The target was large ribosomal subunit protein uL29 from Chloroflexota: MRVHDVRELNDDQLREELTKAYREYQNLRFRMTTNQLPDTNQPKLVRKSIARLKTIMRERGLDQ

The starting binder was an antibody Fv, numbered sequentially along each chain: VH: EVQLVQSGAEVKKPGASVKVSCKASGYTSLIAYTHWVRQAPGQGLEWIGGIVRYRNRTIYRRKFQGRVTMTADTSTSTVYMELSSLRSEDTAVYYCAREYFDPVAYWGQGTLVTVSS VL: DVQVTQSPSSLSASVGDRVTITCRSSQSIDPDDDENDLSWYLHKPGKAPQLLIYEISTRQSGVPDRFSGSGSGTDFTLTISSLQPEDFATYYCMQEYSNKLTFGQGTKVEIK

Predicted complex (target, then binder):
């Protein structure tokens, strides 16, 4: 998830992408807790992307 | 889990066009690129181009500029690649591949396109 | 345009051997640049390519520990510490720069 691609999203799309990323993160954590997902880098990738989305939201004053 | 399912094999004559589809299921992102990569017999992997799902914004390898068109249908989660003015060297297996957050991690099963007289 | 060159083009090896494949990019890769990345793929006939390594050294989910990636600048290495029967395949390095992909020409690993 490149920062320049995130900057092209409008405010509603940015919120939608963040919501989807949180949902994916929660799904990965649940699967890991129940041993349905092996040890993996996927949660780290999702957290990194969430951080990038939040950074752009903060720049736009949308982090409420 | 993300899965990519491509349309079936095609046989075409020189000068024709082919349109290959790639349908995604599972996690989706507005800003994830779908890439197209091919392998001709006896050759390596060759990137053709990519499209971001949200805007149908495309990036084509210069070699294919003018012959390739990529489009996206967000309602069906399907991306299309159309290659025109086919020649025998376009005979290849065509793959779609998709980013999972950062890495290009998910690949379709491949579509054989055969161009013969 | 980015160019990526692999070495060797092919090699013969036995099960249990240590295998090293190198990749050189015409453009230096800064690990702090989110627009630039180097990855390794495994490809077998009749199957889709499989991601092994991304971000130079990070193993993809489900990839065995015998695969490792390293390197910096323009020079990168994939190492298979103990070759297994399922590892006979063609390997590609791939550089992504601003959503453009460039593959190396591939390295075919054959049974000796």
């Amino acid at each position: 998830m490149r920062v320049h691609d995130v900057r092209e999203l409008n405010d509603d799309q940015l919120r939608e992408e963040l919501t989807k990323a949180y949902r994916e993160y929660q799904n990965l954590r649940f699967r890991m807790t129940t041993n349905q997902l092996p040890d993996t880098n996927q949660p780290k990738l999702v957290r990194k992307s969430i951080a990038r989305l939040k950074t752009i939201m903060r720049e736009r004053g949308l982090d409420q | 889990e993300v899965q990519l399912v491509q349309s079936g094999a095609e046989v075409k004559k020189p000068g024709a066009s082919v349109k290959v589809s790639c349908k995604a299921s599972g996690y989706t992102s507005l800003i994830a690129y779908t890439h197209w990569v091919r392998q001709a017999p006896g050759q390596g992997l060759e990137w053709i181009g990519g499209i971001v799902r949200y805007r149908n914004r495309t990036i084509y390898r210069r070699k294919f500029q003018g012959r390739v068109t990529m489009t996206a249908d967000t309602s069906t989660s399907t991306v299309y690649m159309e290659l025109s003015s086919l020649r025998s060297e376009d005979t290849a297996v065509y793959y779609c591949a998709r980013e999972y957050f950062d890495p290009v991690a998910y690949w379709g099963q491949g579509t054989l396109v055969t161009v013969s007289s | 345009d980015v160019q990526v060159t692999q070495s060797p083009s092919s090699l013969s090896a036995s099960v249990g051997d240590r295998v090293t494949i190198t990749c050189r990019s015409s453009q230096s890769i800064d690990p702090d640049d989110d627009e630039n990345d180097l990855s390794w793929y495994l490809h077998k006939p009749g199957k889709a390519p499989q991601l092994l390594i991304y971000e130079i050294s990070t193993r993809q989910s489900g990839v065995p520990d015998r695969f490792s990636g390293s390197g910096s600048g323009t020079d990168f290495t994939l190492t298979i510490s103990s070759l297994q029967p399922e590892d006979f395949a063609t390997y590609y390095c791939m550089q992504e720069y601003s959503n453009k992909l460039t593959f190396g020409q591939g390295t075919k690993v054959e049974i000796k």

The site comprised the target's N-terminus and the helical surfaces around it. The heavy chain covered a nonpolar patch including target Met1, Val6, Leu9, Leu45 and Val46, bordered by acidic Glu17 and Glu24. The light chain met target Arg2 and His4 and the region around Asn41. All structures were computed rather than measured, and every judgment about binding rested on a prediction. Below, binder residues are labelled heavy or light, and the reference is the best design at each point.

The first candidate, heavy Y100H, was predicted to weaken binding. In CDR-H3, heavy Tyr100 had hydrogen-bonded to target Glu24 and rested against Gln42, whereas histidine only grazed target Glu24 and Leu45. The shorter side chain probably could not span the same gap. Neighboring heavy Phe101 also lost its backbone hydrogen bond to target Met1.

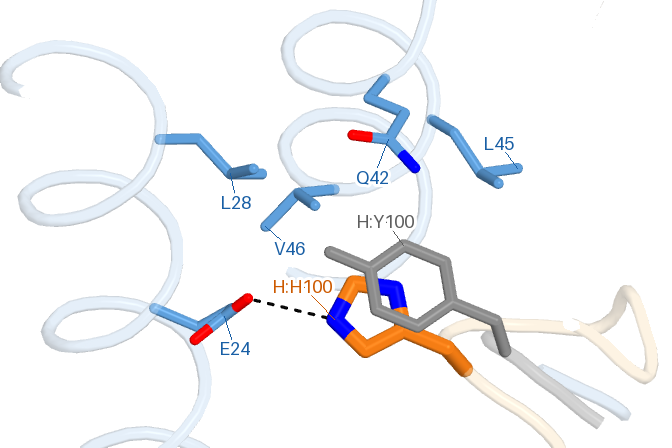
Heavy Y100H is shown near target Glu24, Gln42 and Leu45, with the old side chain gray, the new one orange and target residues blue. Here and below, any dashes link polar atoms that lie close in one sampled model; the text follows the consensus of the predictions, so the two can differ.

Heavy L30Y, in CDR-H1, underperformed in silico. Leucine had lain against target Gln13 and Glu17; tyrosine kept the backbone bond to Glu17 but shifted its packing toward Glu16, to which it hydrogen-bonded. Heavy Tyr27 and Tyr100 lost contacts with target Glu24, suggesting that the larger ring disturbed the fit nearby.

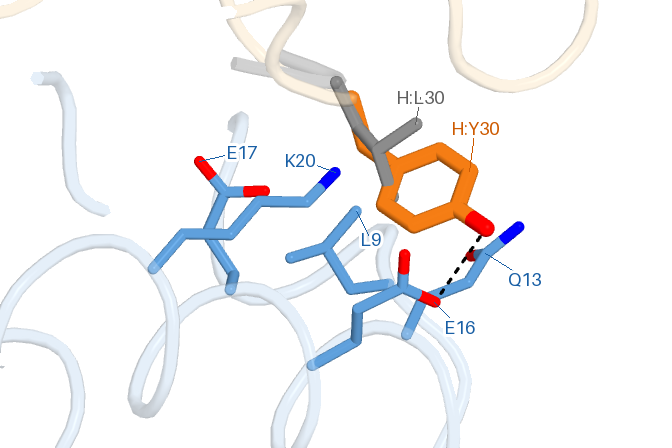
Heavy L30Y is shown with target Gln13, Glu16 and Glu17.

With heavy F101I, the modelled interaction got much weaker. The phenylalanine had sat among target Met1, Glu24, Val46 and Ser49, its backbone bonded to that of Met1. Isoleucine reached only target Leu45, Val46 and Ser49. Hydrophobicity alone was apparently insufficient where a broad ring had bridged separate segments of the target.

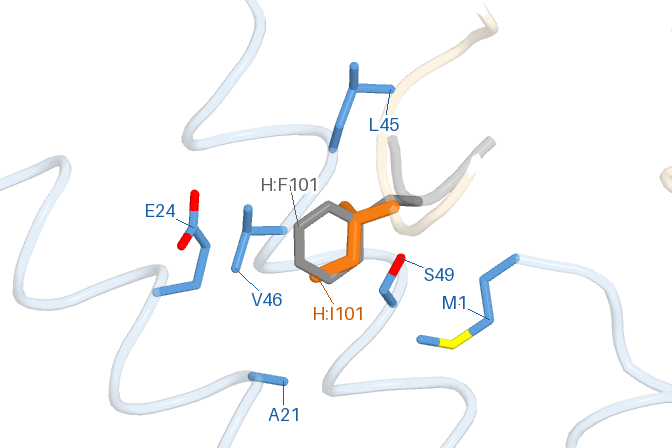
Heavy F101I appears among target Met1, Glu24, Val46 and Ser49.

Heavy R57Y + light N99Q was expected to be a weaker binder. Heavy Arg57 had formed salt bridges with target Asp5 and Glu8, while the neutral tyrosine found no lasting partner. Light Gln99 leaned on target Arg2 instead of hydrogen-bonding to His4. Lost charge pairing was a plausible cause, although neither swap was tested alone.

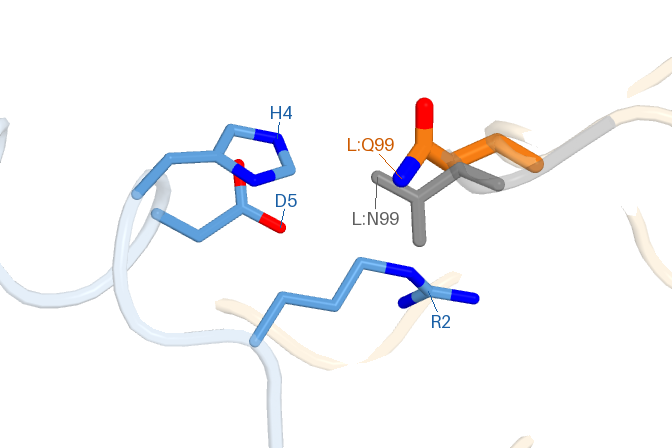
Light N99Q is shown beside target Arg2, His4 and Asp5.

Heavy Y27K was predicted to impair binding severely. The CDR-H1 tyrosine had rested on target Lys20 and Glu24, where a flat ring could cover the carbon portions of charged side chains. The lysine variant could not be placed reliably on the target, so its contacts offered no explanation.

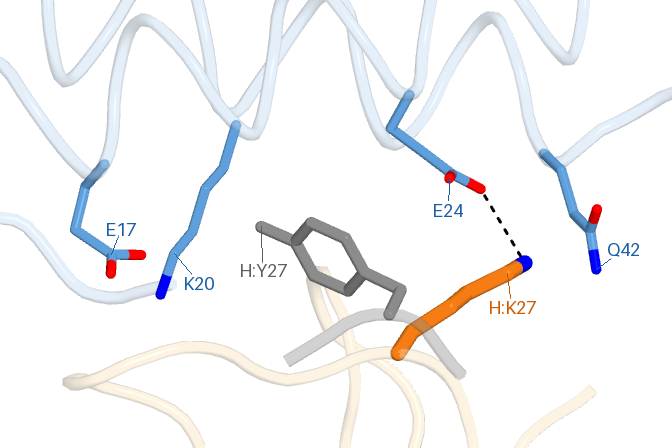
Heavy Y27K is drawn with target Lys20 and Glu24.

Heavy Y100Q underperformed by a wide margin in silico. Glutamine held no persistent contact in place of the tyrosine's interactions with target Glu24 and Gln42, and heavy Phe101 again lost its backbone bond to target Met1. A flexible amide seemed a poor substitute for a hydroxyl held on a rigid ring.

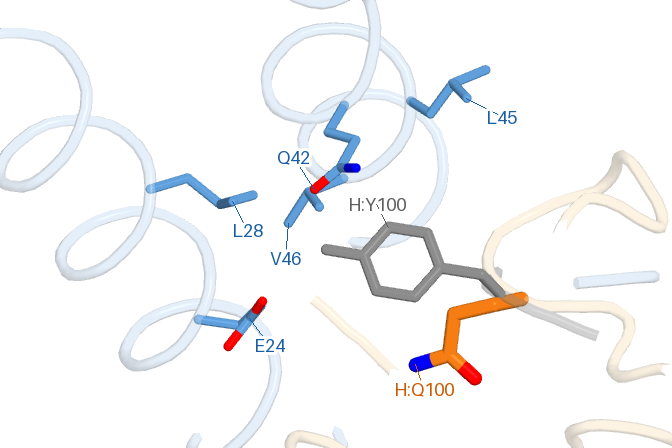
Heavy Y100Q appears with target Glu24, Gln42 and Val46.

For heavy I31Y + light D34Y, the modelled interaction became far weaker. Heavy Ile31 had nestled among target Met1, Asp5, Val6 and Leu9, while light Asp34 had hydrogen-bonded to target Arg2 and the Val3 backbone. The new complex had no dependable geometry. Crowding was conceivable, but neither tyrosine could be singled out.

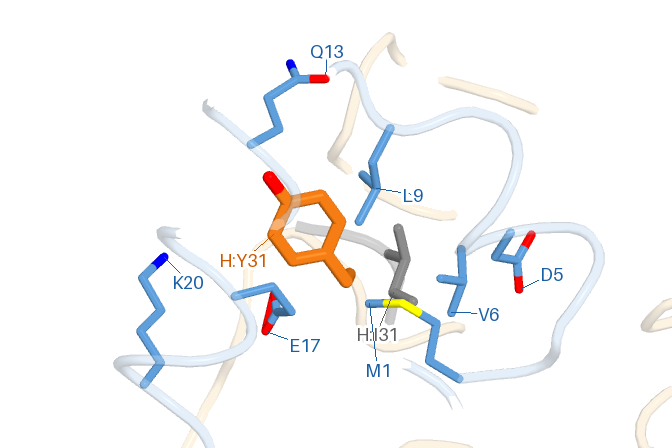
Heavy I31Y is shown among target Met1, Asp5, Val6 and Leu9.

Heavy S29R + light S61T left predicted binding essentially unchanged. Heavy Arg29 replaced a hydrogen bond to target Glu17 with a salt bridge, and light Thr61 kept the bond to target Thr40 while adding packing. Heavy Tyr27, however, slipped off target Lys20, perhaps offsetting these additions. The starting design remained the reference.

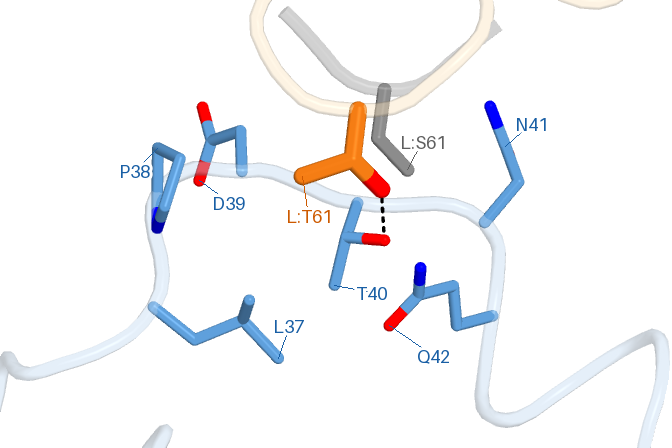
Light S61T is drawn near target Asp39, Thr40 and Asn41.

Light N99H was predicted to strengthen binding and became the reference. In CDR-L3, asparagine had hydrogen-bonded to target His4; histidine instead bonded to and lay against target Arg2 and Asp5. An imidazole can donate and accept hydrogen bonds while presenting a flat face, which may have suited this pair of opposite charges.

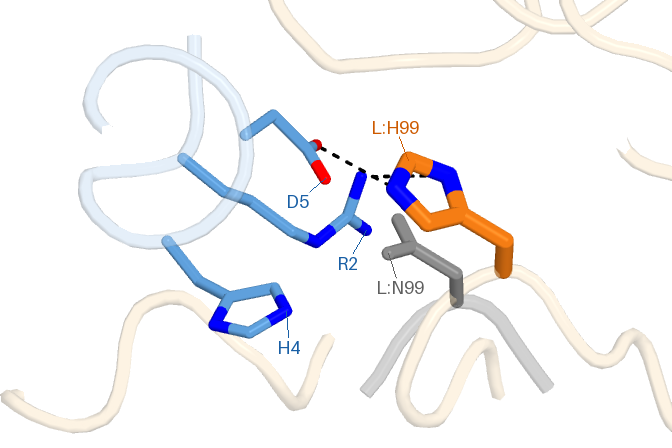
Light N99H appears beside target Arg2, His4 and Asp5.

Heavy T28E + heavy Y106L was expected to be a much weaker binder than this new reference. Heavy Glu28 preserved the threonine's backbone bond to target Lys20, but heavy Leu106 could not replace the tyrosine's hydrogen bond to target Gln42. That loss was the more visible one, although the pairing left the cause unresolved.

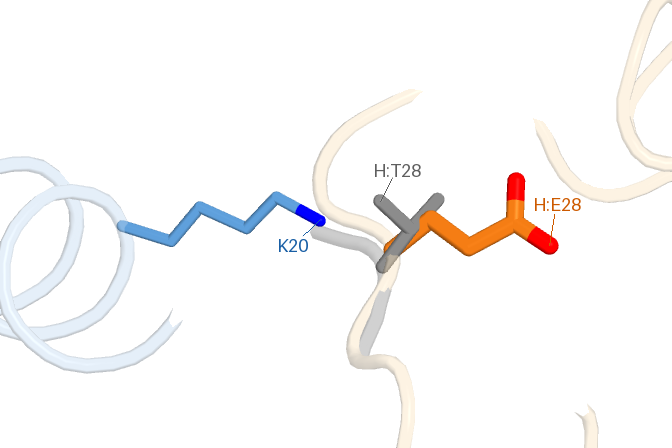
Heavy T28E is shown with target Lys20.

Heavy Y100R was predicted to weaken binding sharply. In the reference, the tyrosine hydrogen-bonded to target Glu24 and pressed against Glu24, Gln42 and Val46. Arginine formed a salt bridge with target Glu24 and a hydrogen bond to Gln42, but gave up Val46, and heavy Tyr106 lost its own bond to target Gln42. Together with histidine and glutamine, it suggested that tyrosine's shape mattered more than polarity or complementary charge.

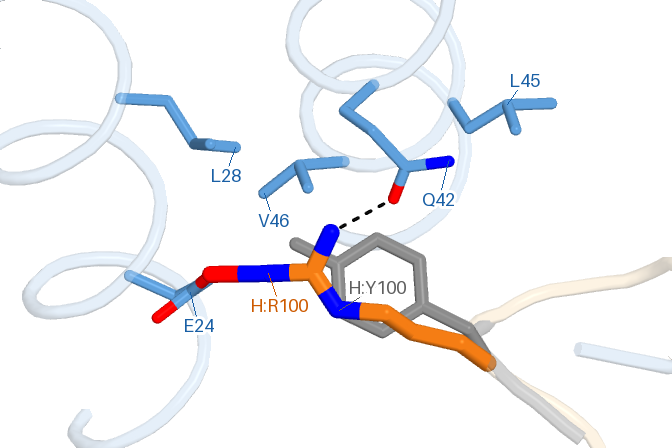
Heavy Y100R is drawn among target Glu24, Gln42 and Val46.

Heavy D102M made the modelled interaction weaker. The CDR-H3 aspartate had only brushed target Met1 and Arg2, and methionine merely brushed Met1, so direct contacts explained little. Packing was lost elsewhere, including that of heavy Phe101 on target Leu45, possibly because the longer side chain shifted the loop.

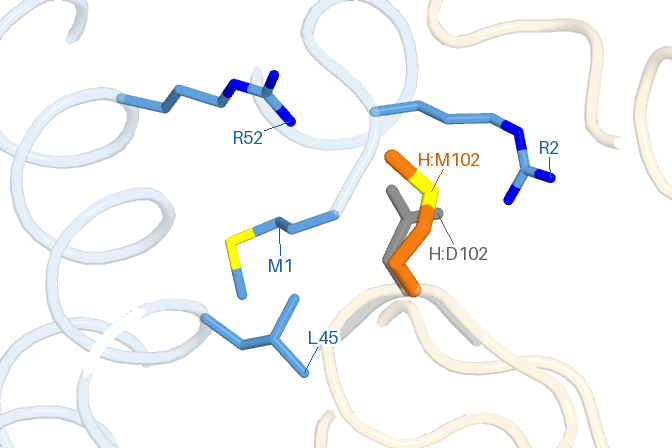
Heavy D102M appears with target Met1, Arg2, Leu45 and Arg52.

Heavy Y54L + light E35Y outperformed the reference in silico, and both swaps were carried forward. In CDR-H2, heavy Leu54 retained packing on target Glu8 and Leu9 but shed the tyrosine's contact with Gln13 and its bond to the Glu8 backbone. In CDR-L1, light Tyr35 exchanged a salt bridge with target Arg2 for packing on His4, and light Asp34 gained hydrogen bonds to that same histidine. This candidate alone could not apportion the gain.

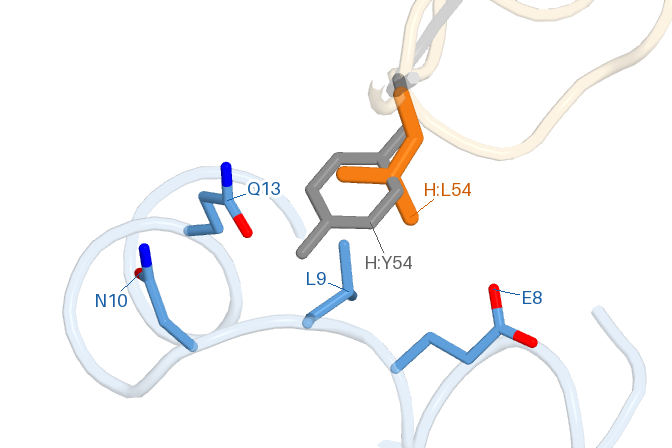
Heavy Y54L is shown near target Glu8, Leu9 and Gln13.

Light E96D made no appreciable difference to predicted binding and was not kept. The shorter acid maintained the salt bridge with target Arg2, while heavy Asp102 switched its own from target Arg52 to Arg2. Either length of carboxylate side chain seemed adequate at light position 96.

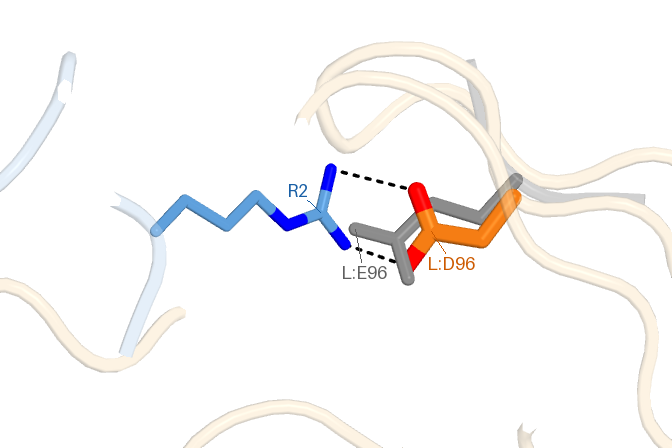
Light E96D is drawn with target Arg2.

The reversion light Y35E performed about as well as the reference in silico. Glutamate gave up the packing on target His4 and recovered its salt bridge with Arg2. Because the two residues appeared interchangeable, the earlier paired gain probably came mainly from heavy Y54L, whose compact aliphatic side chain may have fitted better beside target Leu9. The reference kept light Tyr35.

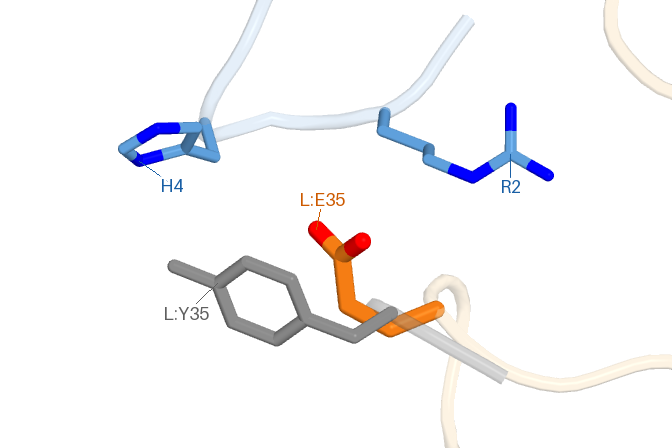
Light Y35E appears beside target Arg2 and His4.

Heavy D102G was predicted to improve binding and was adopted. In the preceding reference, the aspartate had touched target Met1, hydrogen-bonded to its backbone and paired with Arg52. Glycine scarcely reached target Met1, although light Ser61 gained a hydrogen bond to target Asp39. The local contacts did not explain the gain. Since methionine had underperformed here, reduced bulk or greater backbone freedom may have helped CDR-H3 settle.

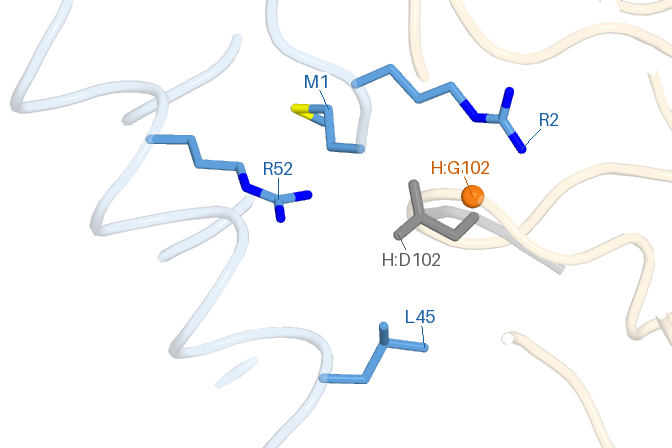
Heavy D102G is shown with target Met1, Arg2, Leu45 and Arg52.

With heavy S29D, the candidate was expected to be a far weaker binder. Serine had hydrogen-bonded to target Glu17, whereas aspartate placed a negative charge beside it. Heavy Tyr27 and Leu30 lost packing, and heavy Tyr100 lost its bond to target Glu24. Repulsion was the likely cause, consistent with the tolerance of arginine here in an earlier pair.

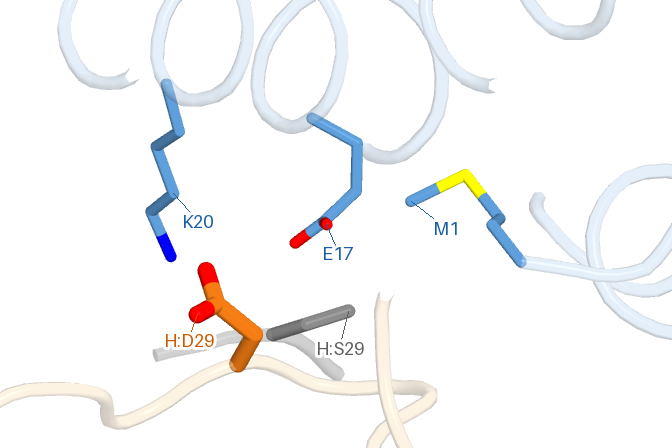
Heavy S29D is drawn near target Glu17 and Lys20.

Heavy L54I left the modelled interaction about as strong as before, and leucine stayed. Isoleucine lay against target Glu8 and Leu9 just as leucine had, suggesting that this contact was insensitive to where the side chain branched.

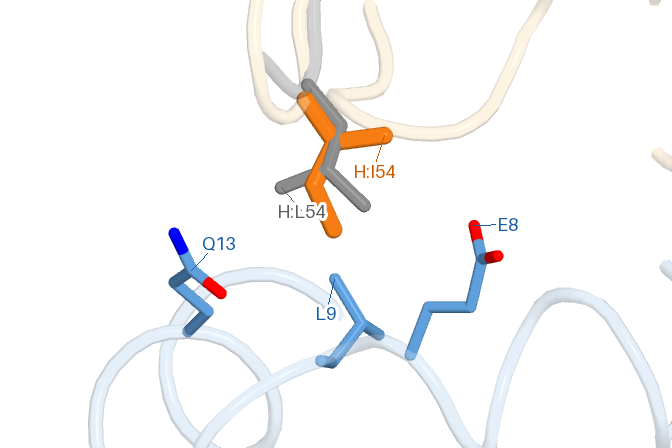
Heavy L54I appears with target Glu8, Leu9 and Gln13.

The best design overall, predicted to bind far more strongly than the start, carried heavy Y54L + heavy D102G + light E35Y + light N99H: VH: EVQLVQSGAEVKKPGASVKVSCKASGYTSLIAYTHWVRQAPGQGLEWIGGIVRLRNRTIYRRKFQGRVTMTADTSTSTVYMELSSLRSEDTAVYYCAREYFGPVAYWGQGTLVTVSS VL: DVQVTQSPSSLSASVGDRVTITCRSSQSIDPDDDYNDLSWYLHKPGKAPQLLIYEISTRQSGVPDRFSGSGSGTDFTLTISSLQPEDFATYYCMQEYSHKLTFGQGTKVEIK

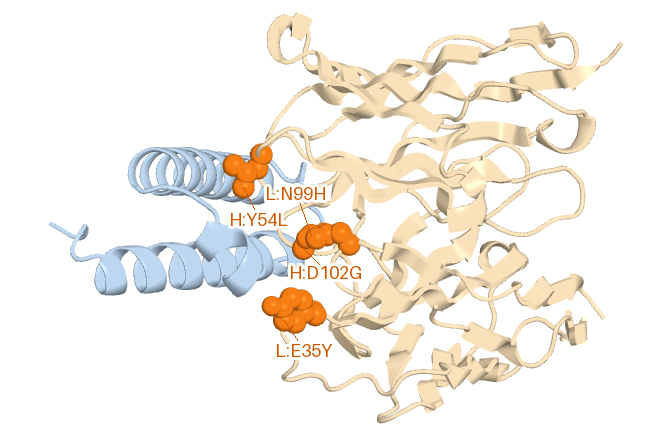
The final complex is shown with the target pale blue, the binder pale orange and the side chains that differ from the start as orange spheres.

The final interface was modelled with confidence, and the predictions favored an aromatic core: heavy Tyr100 bonded to target Glu24, heavy Phe101 bridging target Met1 and the helix bearing Val46, and heavy Tyr27 across target Lys20 and Glu24. Around target Leu9 they favored aliphatic side chains, with leucine at heavy 30 and leucine or isoleucine at heavy 54. Heavy Ile31, Arg57 and Tyr106 and light Asp34 seemed worth retaining, though each was changed only in a pair.

Near the target's N-terminus, the predictions favored glycine at heavy 102 and histidine at light 99, and accepted either acid at light 96 and glutamate or tyrosine at light 35. They disfavored replacing the core rings, putting tyrosine at heavy 30 or methionine at heavy 102, and facing target Glu17 with an acid. Across these candidates, an added salt bridge or hydrogen bond did not by itself ensure stronger predicted binding; preserving the fit of the core appeared to matter more.